# A nanobody against an S26 family signal peptidase

The target, an S26 family signal peptidase from Actinomycetes: MIRIAVVDGSSMAPTLRDGDRVLVRRTRRVRRGDITLIAMPAGWILKRVTGLPGDAGVPPGTYHVLGDNADASIDSREFGCVPAAWVYGVVVRLMASSSKPVSG

The starting nanobody: EVQLVESGGGLVQAGDSLRLSCTASGRTISNRFVAWFRQAPGKEREFVSVILVRFGSTDYADSVRGRFSISADSAKNTVYLQMNSLKPEDTAVYYCAVADPGSVGSPYGPDGYAHWGQGTQVTVSS

Modelled complex:
């Protein structure tokens, strides 16, 4: 299953910028470095997986996650590893949603 | 330093409801996992429910899913556990716990939490 998500905020900048559109594949198969869509009651957040189960400090069934923009991200530096069950899927493509005609 | 105080426990009959509170002092809980665990006599402490307060993300042990609801009031630095349709097997001391920044333990396990309340007794008679 594929879903389009619109990036809200700057926690993944400069990799993903506010307003970018991304394709997200629903999956439980997560690799190190994947950008994951994490389901929340009030919406979604995007974070990069920096630790997998079996890594030091990453318990079974969890991921260590960070935003690419440390100054604008509340992530595992603050709250620790997140349950894998909270991950909807992984970003597979940035859509060309920010392309604009060049004037002149 | 974080201090946690649980309240709201008591003796009730099967089918009743109770609401537990866990108030934190000394440090905000808004960017933290906060969990409820319970321990019946002679048993290990078991996971009940967890919330990541900032994002409102929650999870529950299968034995309580659909009956218990965890929530938070960040302004009061307080987490609640609403317990509906209580059963005798819910009888336990209920503990609130909060993780330190960068915790290395699972949010489902006691090892993920550095700060614990003293516990509040819930007894459900049949």
């Amino acid at each position: 299953m594929i879903r389009i998500a619109v990036v809200d905020g700057s926690s993944m900048a400069p990799t993903l910028r506010d307003g970018d559109r991304v394709l997200v594949r629903r999956t439980r198969r997560v690799r190190r470095g994947d950008i994951t869509l994490i389901a929340m009651p009030a919406g979604w957040i995007l974070k990069r997986v920096t630790g997998l189960p079996g890594d030091a400090g990453v318990p079974p069934g969890t991921y260590h996650v960070l935003g690419d923009n440390a100054d604008a991200s509340i992530d595992s530096r603050e709250f620790g590893c997140v349950p894998a069950a909270w991950v909807y899927g992984v970003v597979v493509r940035l859509m060309a949603s920010s392309s604009k005609p060049v004037s002149g | 330093e974080v201090q946690l105080v649980e309240s709201g426990g008591g003796l009730v009959q099967a089918g009743d409801s109770l609401r537990l509170s866990c108030t934190a002092s000394g440090r905000t809980i808004s960017n933290r996992f906060v969990a409820w665990f319970r321990q019946a006599p002679g048993k290990e402490r078991e996971f009940v429910s967890v919330i990541l307060v900032r994002f409102g993300s929650t999870d529950y042990a299968d034995s309580v899913r659909g009956r218990f609801s965890i929530s938070a009031d960040s302004a009061k630095n307080t987490v609640y556990l609403q317990m509906n349709s209580l059963k005798p097997e819910d009888t336990a001391v209920y503990y609130c716990a909060v993780a330190d920044p960068g915790s290395v333990g699972s949010p489902y396990g006691p090892d993920g939490y550095a700060h614990w309340g003293q516990g509040t007794q819930v007894t459900v008679s049949s």

The site combines a hydrophobic patch (target M40, I45, F79, V82, P83 and W86) with a polar edge at target R77 and E78. The nanobody's CDR1 and CDR2 loops cover the patch, while CDR3 runs along the edge and reaches target P59 and P83.

All structures and binding effects here are computed and would need confirming by experiment. Numbering is sequential along each chain, not by an antibody scheme. Each mutant is built on the template, the best design so far, and residues are the nanobody's unless assigned to the target.

1. The mutations are F to P at position 33 and V to P at position 104. F33 lies against target F79, C81, V82, P83 and W86, and V104 against target G57. The pair is predicted to be harmful. No reliable binding mode emerges, perhaps because proline cannot cover the same surface, or distorts either loop.

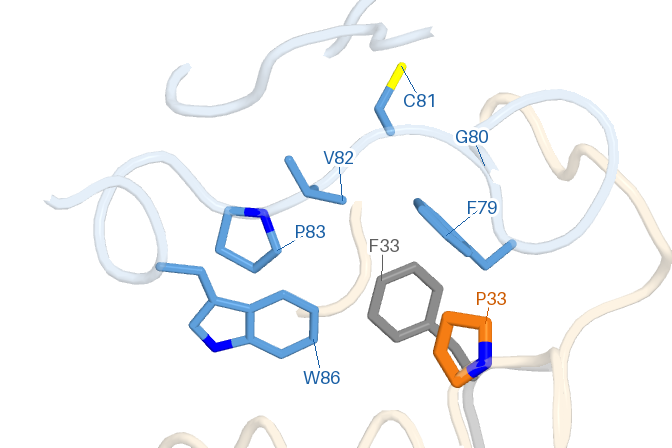
F to P at position 33 near target F79 and W86, with the old side chain gray, the new one orange and target residues blue. In every panel, a dashed line is a polar contact in that particular model; a bond that most other predictions lack is treated as absent in the text.

2. This mutant has P to S at position 107, where the proline rests on target P83. The change is predicted to destabilize the complex. The nanobody's placement becomes uncertain, suggesting that the ring supplies useful nonpolar contact, CDR3 stiffness or both.

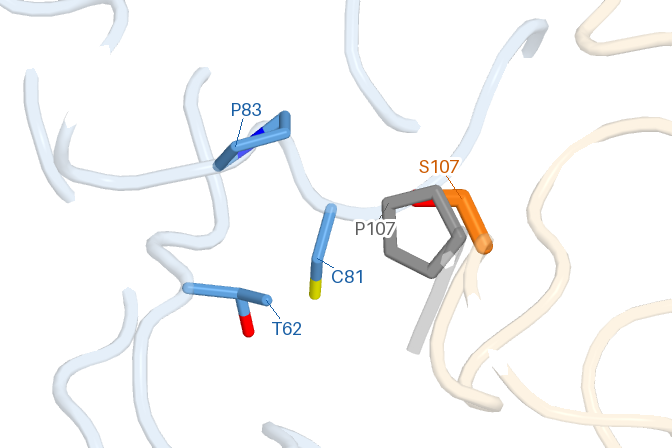
P to S at position 107, with target T62, C81 and P83.

3. L to Y at position 52 comes with G to L at position 102. L52 touches target F79 and W86, while G102 makes backbone-to-backbone hydrogen bonds with target R77 and E78. Together they are predicted to be harmful. The model settles on no clear arrangement, and either larger side chain might crowd the interface.

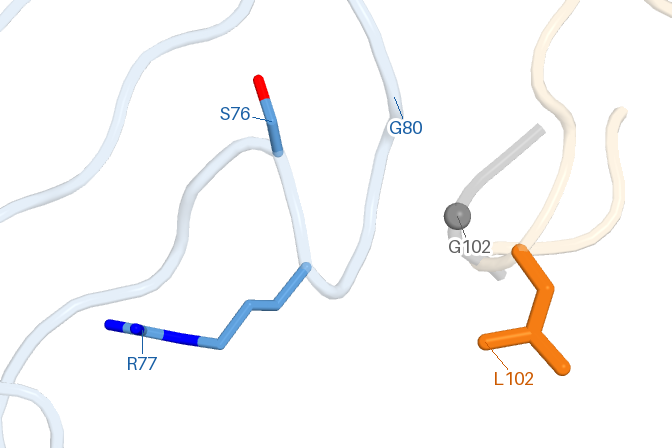
G to L at position 102, overlaid on the template's pose beside target S76, R77 and G80.

4. Here we have F to M at position 33 and S to R at position 103. F33 sits on the hydrophobic patch, and S103 only grazes target G80 and C81. Predicted to stabilize the complex, both mutations enter the template. M33 keeps target F79, V82 and W86, while R103 has no consistent partner in this model. Elsewhere, T58 gains a backbone hydrogen bond to target W86, and P107 reaches target T62. Flexible methionine may let the loops seat better, but the credit cannot be divided.

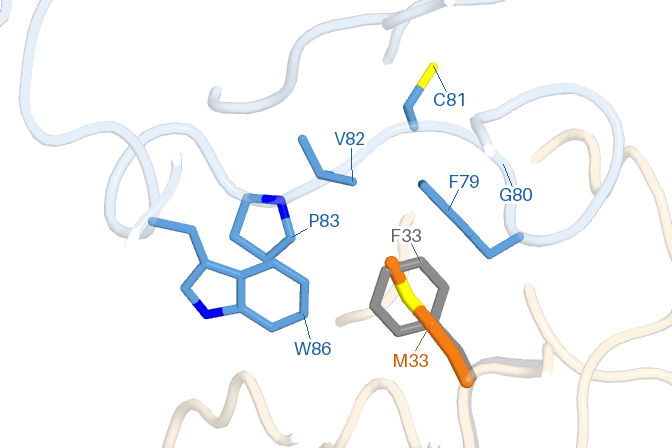
F to M at position 33, with target F79, V82 and W86.

5. N to D at position 31 is paired with Y to Q at position 108. N31 contacts target I74, and Y108 leans on target P83. The result is predicted to be very harmful, with no dependable docking. Losing an aromatic ring against proline could be responsible, as could placing an acid near target E78.

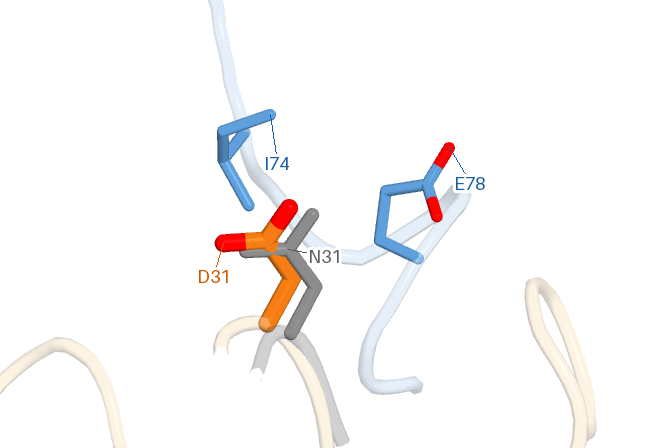
N to D at position 31, with target I74 and E78.

6. The changes are F to I at position 55 and D to R at position 100. F55 nestles among target M40, I45 and F79, whereas D100 brushes target E78. They are predicted to destabilize the complex greatly. The contacts are unresolved, but isoleucine may fill the ring's space poorly, or the charge reversal may disturb CDR3.

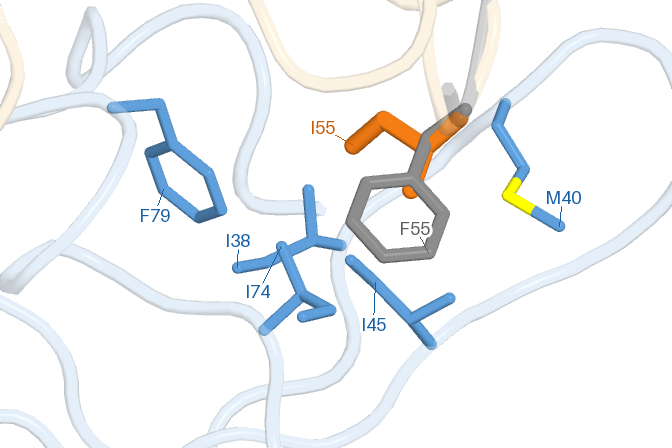
F to I at position 55, overlaid on the template's pose among target M40, I45 and F79.

7. N to Y at position 31 accompanies P to E at position 101. N31 meets target I74, and P101 skims target R77 and E78. This combination is predicted to be harmful and leaves the binding mode in doubt. Extra bulk in CDR1 or a looser CDR3 could explain it.

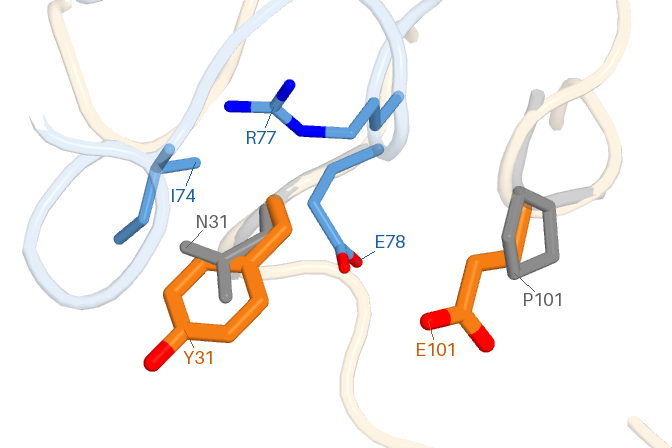
N to Y at position 31 and P to E at position 101, with target I74, R77 and E78.

8. The sole mutation is F to Y at position 55, whose ring contacts target M40, I45 and F79. It is predicted to be helpful and joins the template. Tyrosine keeps those contacts and adds a hydrogen bond to the backbone of target I74. Its hydroxyl probably anchors the ring at the patch's polar rim.

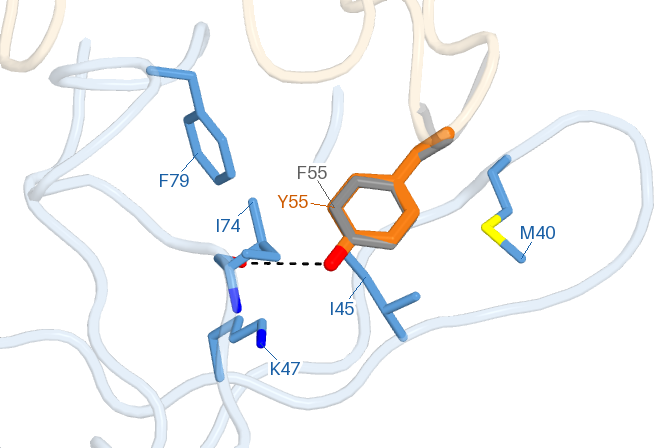
F to Y at position 55, with target M40, I45, I74 and F79.

9. Next is L to F at position 52, where leucine lies against target F79 and W86. This alone is predicted to destabilize the complex severely. No convincing arrangement survives, so the space probably suits leucine but cannot take a larger, rigid ring.

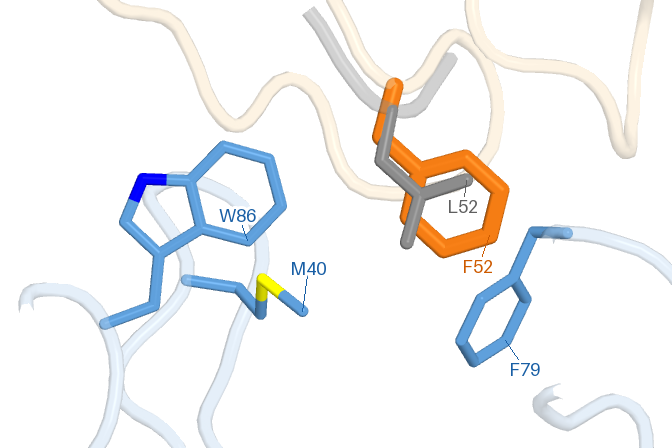
L to F at position 52, with target M40, F79 and W86.

10. This mutant combines V to G at position 50 with G to T at position 102. V50 has no persistent target contact, while G102 bonds to the backbone of target R77 and E78. The pair is predicted to be very harmful, and the docking is unclear. Threonine may obstruct the backbone pairing, or removing valine may weaken the nanobody's own packing.

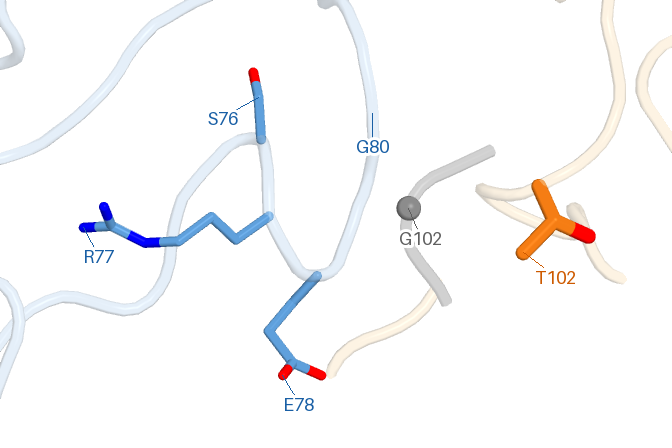
G to T at position 102, overlaid on the template's pose beside target R77 and E78.

11. N to K at position 31 alters a residue touching target I74. The mutation is predicted to destabilize the complex strongly. K31 contacts target I74 and E78, and V104 meets target G57. However, G102 loses its backbone bond to target E78. R103 also loses contacts it makes in the current template: a hydrogen bond to the backbone of target F79 and packing against target G80. Lysine appears to reach the acid at the cost of unseating CDR3.

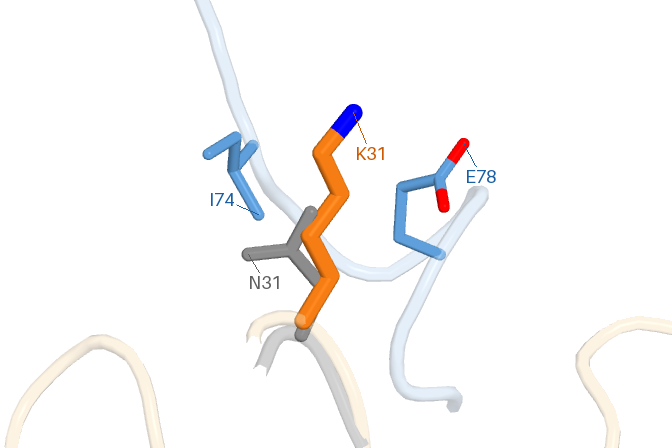
N to K at position 31, with target I74 and E78.

12. R to L at position 54 comes with G to Y at position 102. R54 lies along target I74, and G102 pairs with target R77 and E78. The mutations are predicted to be highly harmful, giving no trustworthy complex. Position 102 may lack room for a side chain, although its effect is not isolated.

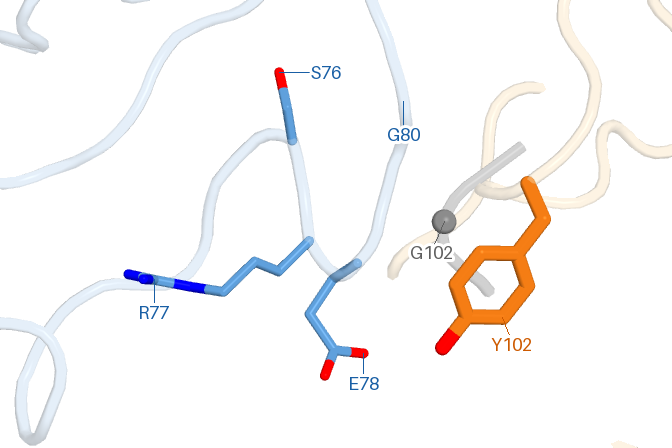
G to Y at position 102, with target S76, R77, E78 and G80.

13. Y to L at position 55 is combined with D to Q at position 59. Y55 contacts the patch and bonds to target I74, while D59 scarcely reaches target W86. These changes are predicted to destabilize the complex greatly. The new geometry is uncertain, but leucine lacks both ring and hydroxyl, a plausible cause.

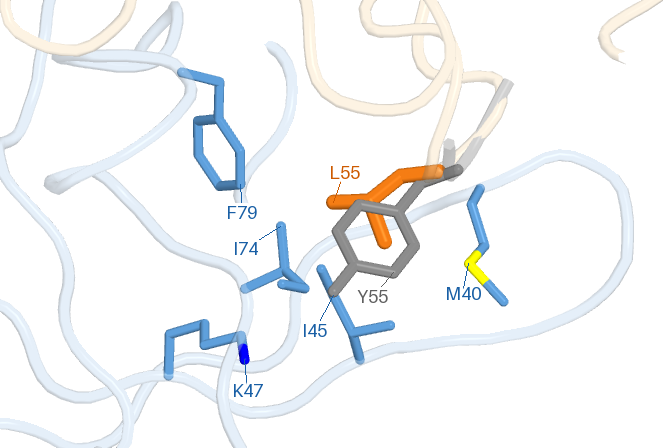
Y to L at position 55, overlaid on the template's pose near target M40, I45, I74 and F79.

14. The mutations are S to E at position 57 and Y to A at position 108. S57 touches target W86, and Y108 covers target P83. Predicted to be very harmful, they leave no well-defined interface. A charge beside the hydrophobic patch could be costly, as could uncovering the proline.

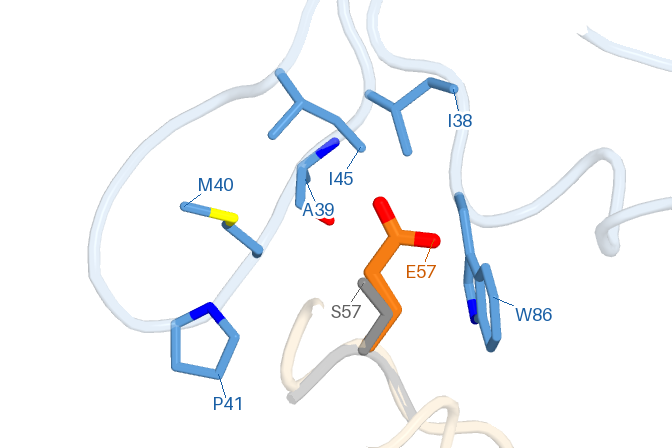
S to E at position 57, overlaid on the template's pose near target I38, M40 and W86.

15. R to I at position 54 accompanies S to L at position 57. R54 rests on target I74, and S57 on target W86. The pair is predicted to stabilize the complex greatly, and this mutant becomes the template. I54 only grazes target I74, whereas L57 spans target I38, M40 and W86. Burying more of the patch under leucine is the likeliest reason, though neither mutation is tested alone.

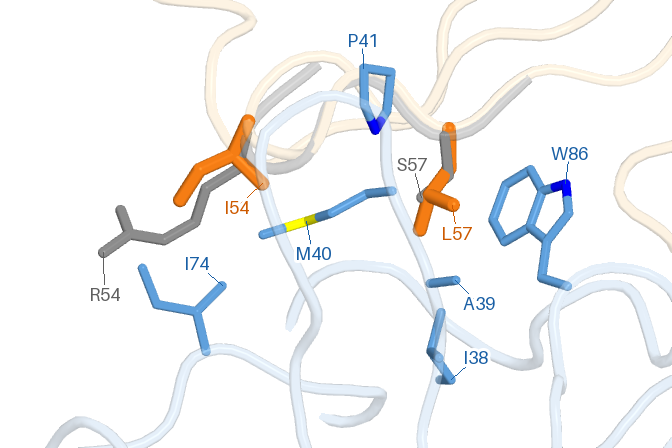
R to I at position 54 and S to L at position 57, with target I38, M40, I74 and W86.

16. Here R to G at position 32 joins Y to R at position 55. R32 forms a salt bridge with target E78, and Y55 contacts target M40, I45, I74 and F79. The outcome is predicted to be very harmful, with no credible placement. Glycine cannot make the bridge, and arginine would bring charge into nonpolar surroundings, so either may contribute.

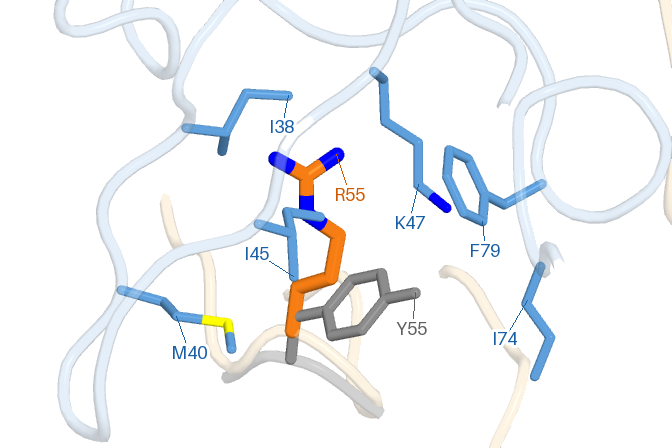
Y to R at position 55, overlaid on the template's pose near target M40, I45, K47 and F79.

17. This mutant carries L to V at position 57 and T to V at position 58. L57 contacts target I38, M40 and W86, and the T58 backbone bonds to that tryptophan. The changes are predicted to destabilize the complex strongly. V57 retains only target W86, V58 makes no lasting contact, and P107 leaves target T62. Valine seems too short at 57, though the change at 58 may also shift the backbone.

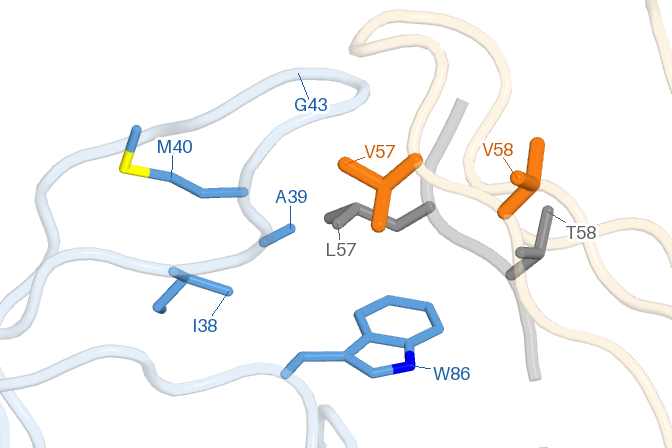
L to V at position 57 and T to V at position 58, with target I38, M40 and W86.

The best design is mutant 15, which carries M33, I54, Y55, L57 and R103. Its interface is modelled with confidence, and it is predicted to form a far more stable complex than the starting nanobody.

Its sequence: EVQLVESGGGLVQAGDSLRLSCTASGRTISNRMVAWFRQAPGKEREFVSVILVIYGLTDYADSVRGRFSISADSAKNTVYLQMNSLKPEDTAVYYCAVADPGRVGSPYGPDGYAHWGQGTQVTVSS

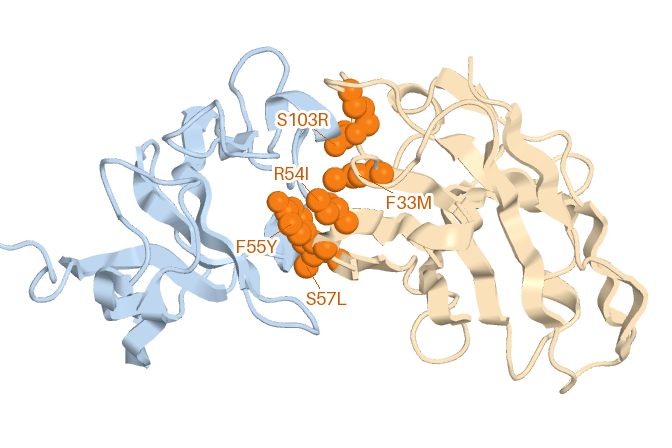
The final complex, with the target pale blue, the nanobody pale orange and side chains that differ from the start as orange spheres.

For this target, the predictions favor closely fitted nonpolar side chains over the patch. That means leucine at 52 against target F79 and W86, leucine at 57 reaching target I38 and M40, and tyrosine at 55, whose ring packs while its hydroxyl can bond to the backbone of target I74. M33 suits target V82 and W86, and P107 and Y108 cover target P83.

Along the polar edge, they favor keeping glycine at 102 for backbone pairing, asparagine at 31, and R32 opposite target E78. In the final model, R103 also bonds to the backbone of target F79 and C81, and the T58 backbone to target W86 on the patch.

Single mutations argue against phenylalanine at 52, lysine at 31 and serine at 107. Paired mutations warn, less directly, against any side chain at 102, nonaromatic residues at 55 or 108, proline at 33, and short or acidic residues at 57.